# Swapping residues in a minibinder against a DUF4440 protein

The target is a DUF4440 domain-containing protein from Gemmatimonadota.

Target sequence: MTKEWGRPGLGFLLAAPLLVGCQGPSVGGPDAALADTLKARIETAYDFTKPGVAGRMNALYPDSGRVVSASGGQIVASTDSIRAGIAAFWANAGQNMRDAEWVWGEVYVDRLGPDAGVLTATWSIPHIAPTGNPHTILGAWTAVFRRLGGNWMIVAEHLSVPPA

Starting binder: MKRRRRRRRKYSFQFQLAVRYLLELLFEYMREKGIDPKEKLSSLEEFLREIKVEVDPEIFEEMKDYLSE

Predicted complex (target, then binder):
């Protein structure tokens, strides 16, 4: 009489970990927690109540490597080019704006993966212009973020302004 | 047939926004003073001095080049 069924085999597979792994990764769609995170990143950069706005805008982008920024039918593809534009913006517009505030319009954030997301938003910067009059800068932004070294960084973007 | 000089420079959104901002201020000023907005951009430097906007001279020359495209 051979009763080989009575030996629990070394062939017992830990199938439970495989079933847990089959829940799949977080796939695309709206993500409220990621939206809070990405919005906070941008709000920290554009906090006009504190010094160093240009430097904090720079911090949205990786220190080196390729970052693709498109606007007005043109593309710049280096962090150096983006930094030069931020310096020009601050020197000629940002530092001349009094009581400036970053204001969200519509905001959509979709997760693309564990370390990737896209923010699409309208935004405005109401302020007092050097003329003494109320003035508002307006625009739309699509920004692809990757988490690099624990930080969410813009690696590709497109921005536009409404017709004048 | 339009003729285009080959351009090596590309301008980021932030640079383009800076140029747009100064132009928007100029046009607002011209409307308030009753000046026809179609007047030449040569008034831009005079306007900026009058409203005491600080500009970097080298960046401003680059912006004028951008505007002449």

All structures and outcomes here are computed rather than measured, with each swap judged by how a model rates the predicted interface.

## Step 1: E24G and E54Q

What happens when the binder gives up negative charge through E24G in helix 1 and E54Q in a loop? Predicted affinity is about the same. Neither version docks convincingly, so there are no contacts to compare. The start remains the parent, the best design so far and the basis for the next swap.

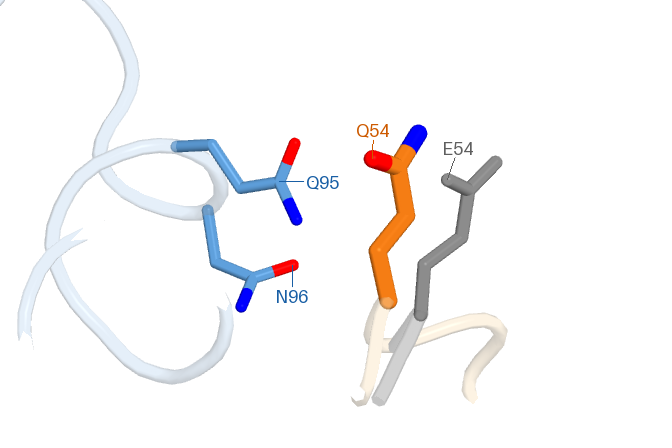
E54Q near target Q95 and N96, with the old side chain gray, the new one orange and target residues blue. Dashes in these pictures mark polar contacts in a single prediction; the description keeps to bonds found in a majority of the models.

## Step 2: R8G

Does R8G, which strips a side chain from the binder's arginine-rich loop, matter? There is no real predicted change. The binder still lacks a reliable placement, and the parent stays.

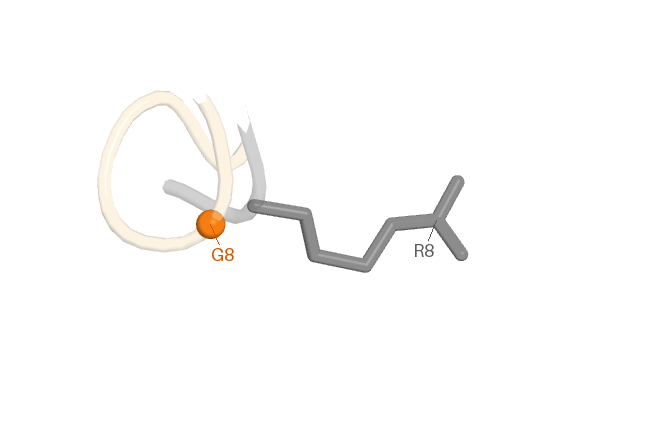
R8G, with no target residue near enough to draw.

## Step 3: Q16I and V55I

How do isoleucines fare in helix 1 (Q16I) and a loop (V55I)? The variant roughly ties with the parent in silico. I16 grazes target S71 and I55 rests against target N92, but these contacts bring no clear advantage, and neither swap is kept.

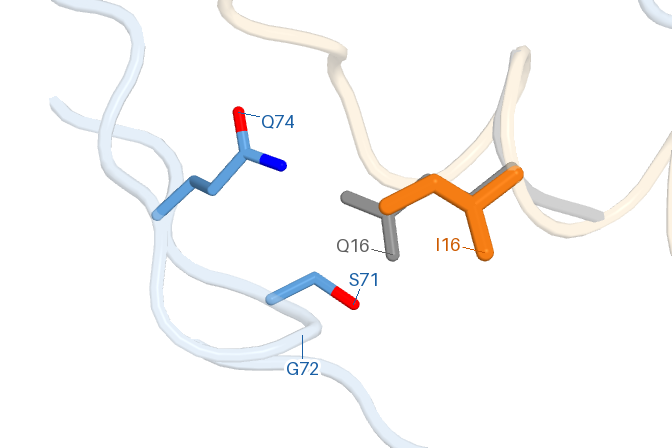
Q16I beside target S71, G72 and Q74.

## Step 4: L17M and Y21R

What about L17M and Y21R, which put long, flexible side chains on helix 1? Expected binding is essentially unchanged. Where the binder sits remains uncertain, and the parent is retained.

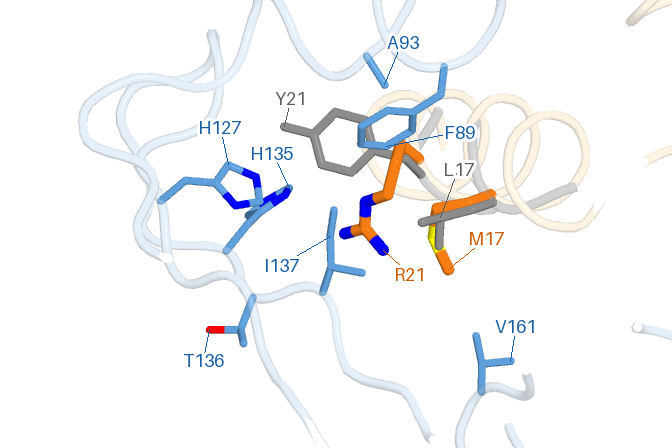
L17M and Y21R among target residues including F89, H127, H135 and I137.

## Step 5: F13D and L22H

What if F13D and L22H turn hydrophobic positions in helix 1 polar? The result is a large predicted gain, and this design becomes the parent.

The binder now has a well-defined placement. D13 hydrogen-bonds to target S69 through both backbone and side chain, and to the backbone of target A70, S71 and L159. Backbone NH groups are good partners for a carboxylate, which may offset the like charge of nearby target E157. H22 lies against target N92 and A93 and bonds to the N92 backbone. This step alone cannot divide the credit between the swaps.

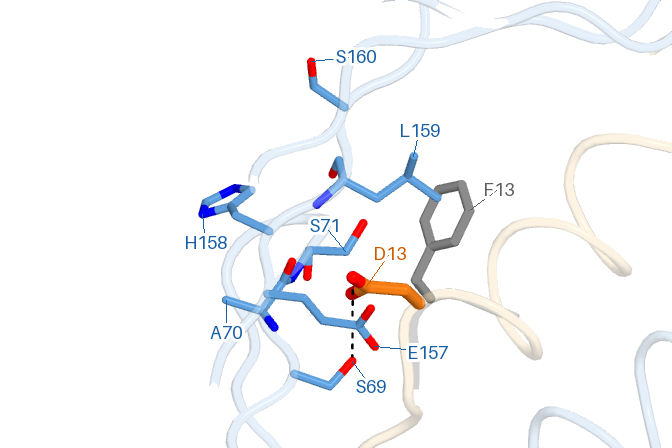
F13D with target S69 to S71 and E157 to S160.

## Step 6: Y21T

How does helix 1 respond to Y21T, which keeps a hydroxyl but drops the ring? Predicted affinity is far lower, so Y21 stays. The tyrosine nestles among target A93, M97, H127, H135 and I137 and hydrogen-bonds to H127. Threonine is probably too short to fill that space, and the variant has no dependable docking.

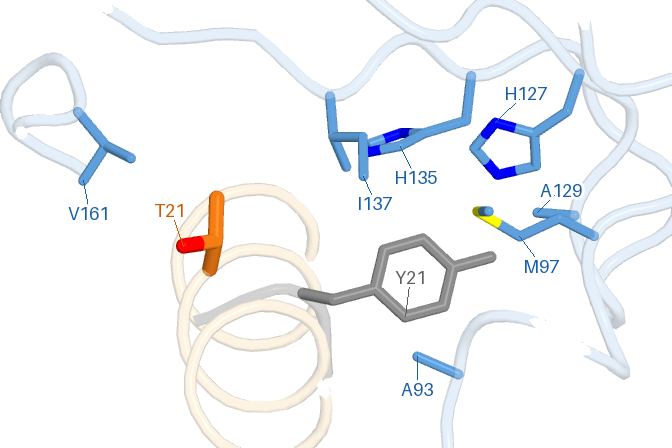
Y21T overlaid on the parent's pose, near target M97, H127, H135 and I137.

## Step 7: E28K

What does reversing a helix 1 charge with E28K do? It brings a predicted loss and is dropped. E28 hydrogen-bonds to target H135, whereas K28 bonds to the backbone of target P134. Elsewhere, binder E32 loses its bond to target N133 and the contacts of binder D13 shift. New packing against target P130 and T131 apparently fails to compensate.

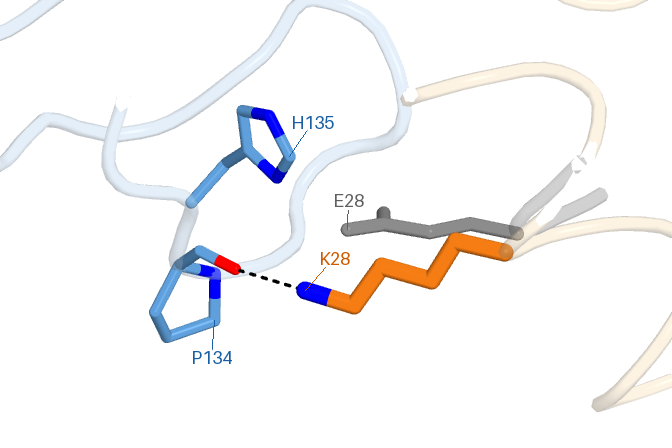
E28K beside target P134 and H135.

## Step 8: E54Q

Does the loop swap E54Q matter on its own in this parent? Predicted affinity holds level, and E54 stays. Both side chains only brush target N92, so the charge seems to count for little here.

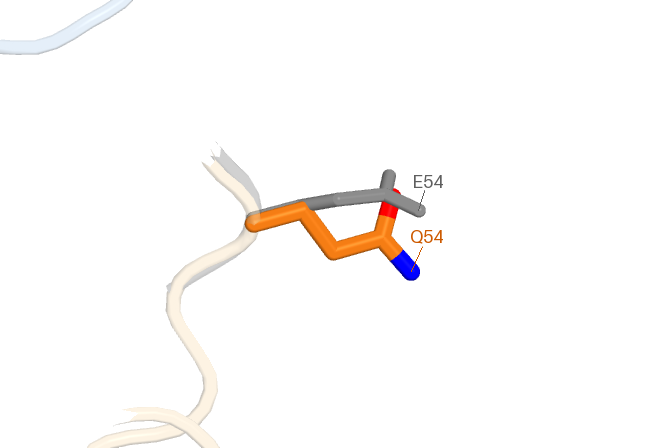
E54Q, with no target residue within drawing range.

## Step 9: K10W

What comes of placing a bulky aromatic in the loop before helix 1 with K10W? The variant is expected to be a weaker binder and is set aside. K10 skims target Q74, I75 and V76, while W10 just reaches target S81. Binder Y11 loses its backbone bond to target Q74, and D13 its bonds to the backbone of target A70 and S71, suggesting that tryptophan dislodges its neighbours.

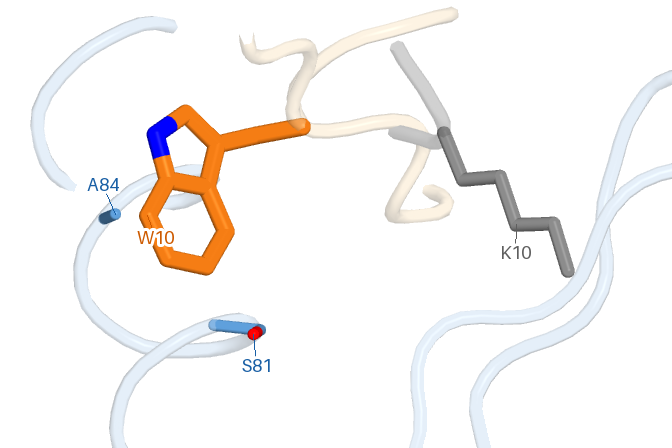
K10W near target S81 and A84, with the parent overlaid on the new pose.

## Step 10: R20K and M63L

How do R20K in helix 1 and M63L in helix 3 play out? Together they greatly underperform the parent in silico and are discarded. R20 lies against target V161 and A164 and bonds to the backbone of target P162 and P163, while M63 has no lasting target contact. The variant cannot be placed reliably. Lysine may fail to replace arginine's broad hydrogen-bonding group, though M63L could also disturb the binder's fold.

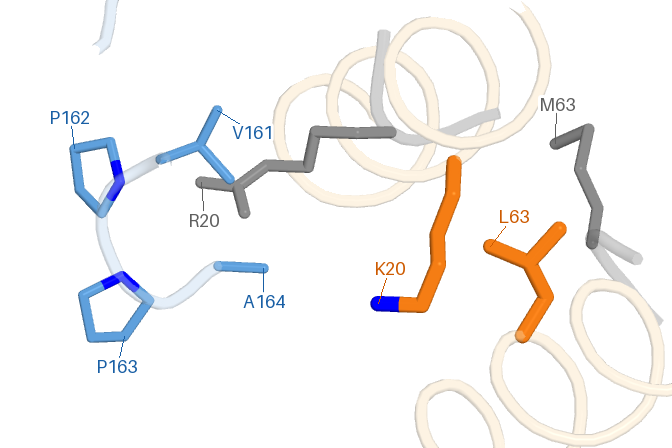
R20K and M63L overlaid on the parent's pose, with target V161 to A164.

## Step 11: E28M and D56P

What follows from pairing E28M in helix 1 with D56P in a loop? A large predicted loss follows, so the parent stands. Docking becomes uncertain, where previously E28 bonds to target H135 and D56 to target N92, through both side chain and backbone. Methionine hydrogen-bonds poorly and proline lacks a backbone NH, so either could be responsible.

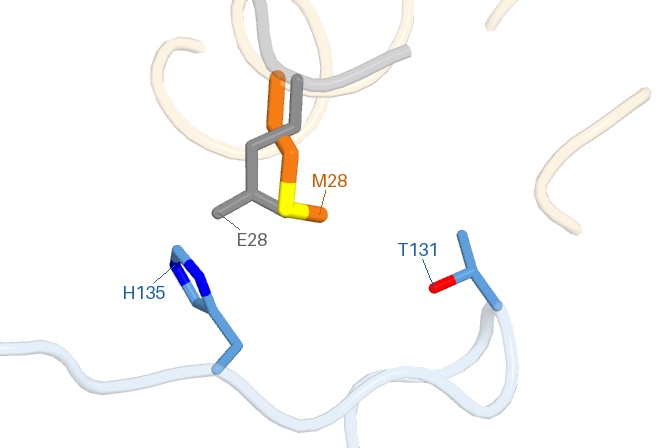
E28M near target T131 and H135.

## Step 12: F27W

Does enlarging a helix 1 ring with F27W make a difference? Expected affinity is much the same, and F27 remains. Phenylalanine only grazes target A164, and tryptophan finds no steady partner. Added contacts from binder R9 to target Q74 and binder E28 to target H135 bring no evident benefit.

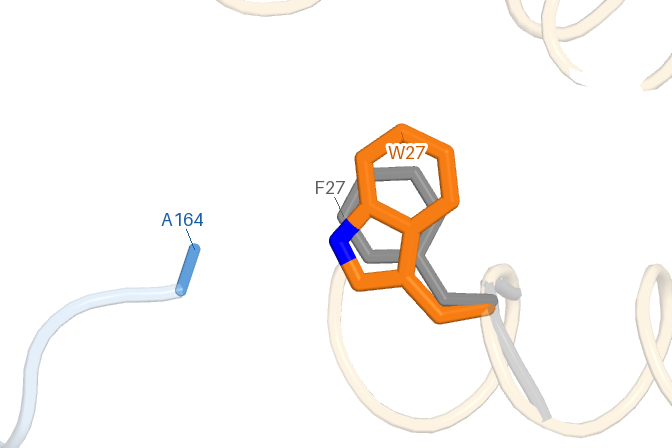
F27W beside target A164.

## Step 13: S12D and E32D

What do aspartates do just before helix 1 (S12D) and within it (E32D)? This design is expected to be a far weaker binder and is not kept. In the parent, S12 lightly touches target S69, V76, S81, I82 and G85, and E32 bonds to target N133. The variant has no trustworthy placement. A charge may fit poorly at position 12, or D32 may fall short of its partner.

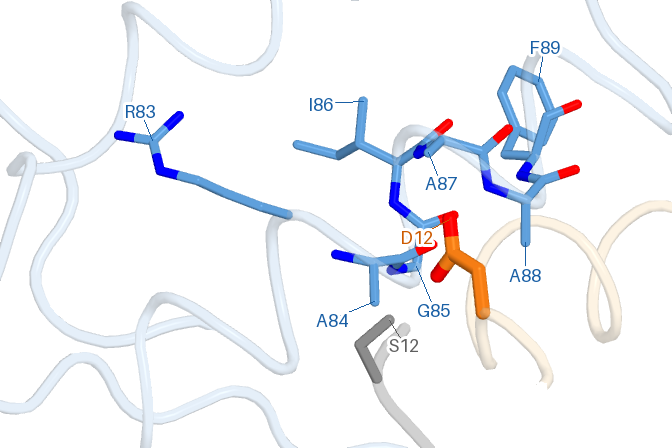
S12D overlaid on the parent's pose, alongside target R83 to F89.

## Step 14: H22L

What happens when H22L restores the original leucine in helix 1? Predicted affinity is higher, making this the new parent. L22 gives up histidine's bond to the target N92 backbone and scarcely meets that residue. However, binder L17 now packs against target I137 and binder L25 against target P130, so the helix may seat better.

F13D is now the only difference from the start, which shows that it suffices for a large predicted gain.

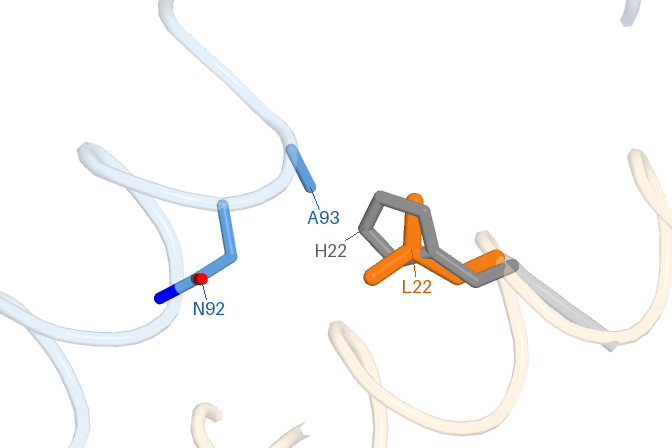
H22L next to target N92 and A93.

## Step 15: D56T

How does the loop before helix 3 take D56T? It performs about equally in silico, so D56 stays. Threonine preserves the packing and hydrogen bonds with target N92, suggesting that this contact needs no negative charge.

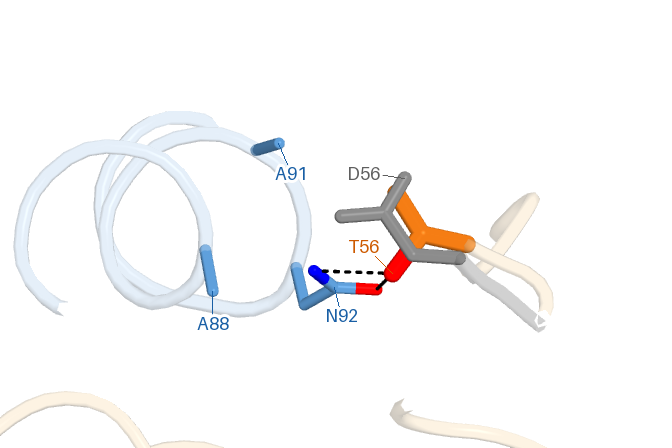
D56T with target A88, A91 and N92.

## Step 16: E24K and L25P

What is the effect of the adjacent helix 1 swaps E24K and L25P? Predicted affinity is much lower, and both are rejected. E24 bonds to target H135 and L25 sits against target A129, P130 and H135, whereas the variant docks ambiguously. Proline plausibly disrupts the helix, but the charge reversal may contribute.

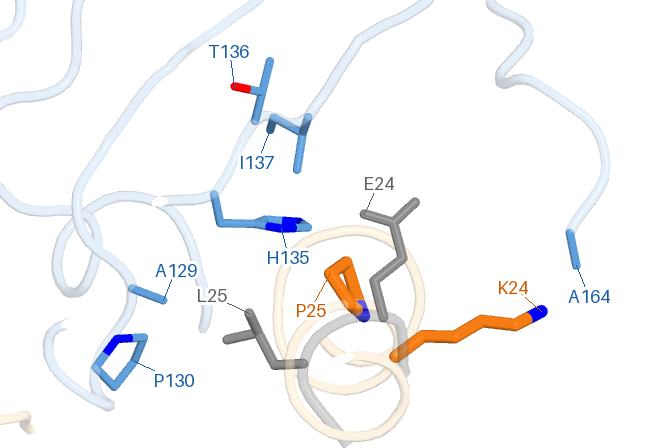
E24K and L25P near target A129, P130 and H135.

## Step 17: D13M

What if D13M removes the helix 1 charge that sits near the target's acidic E157? The predicted loss is large, and D13 is retained. Methionine cannot reproduce aspartate's side-chain bonds to target S69 and the backbone of target S71 and L159, and the binder loses its clear placement. As with the original phenylalanine, a larger nonpolar side chain appears ill suited to this polar site.

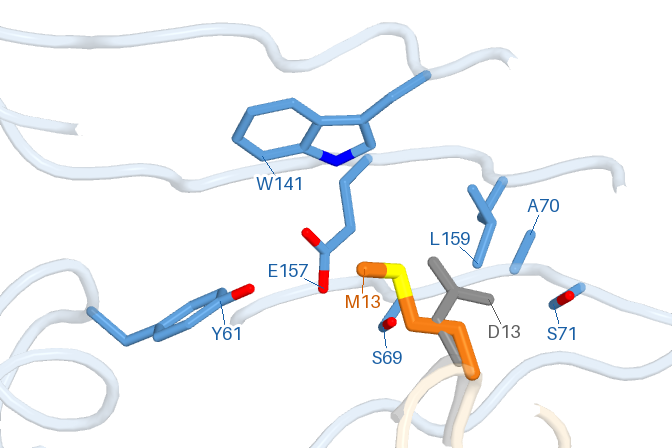
D13M among target residues including S69, S71, E157 and L159.

## The resulting design and what the target wants

The best design comes from step 14. It carries only F13D and far outperforms the start in silico.

Final binder: MKRRRRRRRKYSDQFQLAVRYLLELLFEYMREKGIDPKEKLSSLEEFLREIKVEVDPEIFEEMKDYLSE

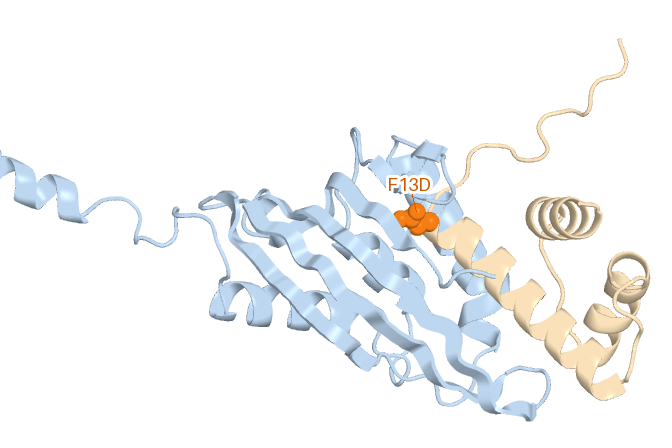
The final complex, with the target pale blue, the binder pale orange and the F13D side chain as orange spheres.

The predictions favor an interface carried by helix 1, with aspartate at position 13 bonding to the target strands around S69 and L159. Nearby, binder Y11 bonds to target Q74, Q14 to target Y61 and E157, and Q16 to the target S71 backbone.

Further along, they favor tyrosine at position 21, whose ring fits against target M97, H127 and I137. Hydrophobic residues flank it, with L17 on target F89 and W123 and L25 on target P130, and leucine is preferred to histidine at position 22. Binder R20, E24, E32 and D56 add hydrogen bonds, although the first three change only in paired swaps, leaving their individual worth uncertain. Position 56 accepts threonine, and positions 27 and 54 tolerate the swaps tried.

The predictions argue against large nonpolar residues at binder position 13, threonine at 21, tryptophan at 10 and lysine at 28. More tentatively, they discourage aspartate at 12 and proline at 25 or 56.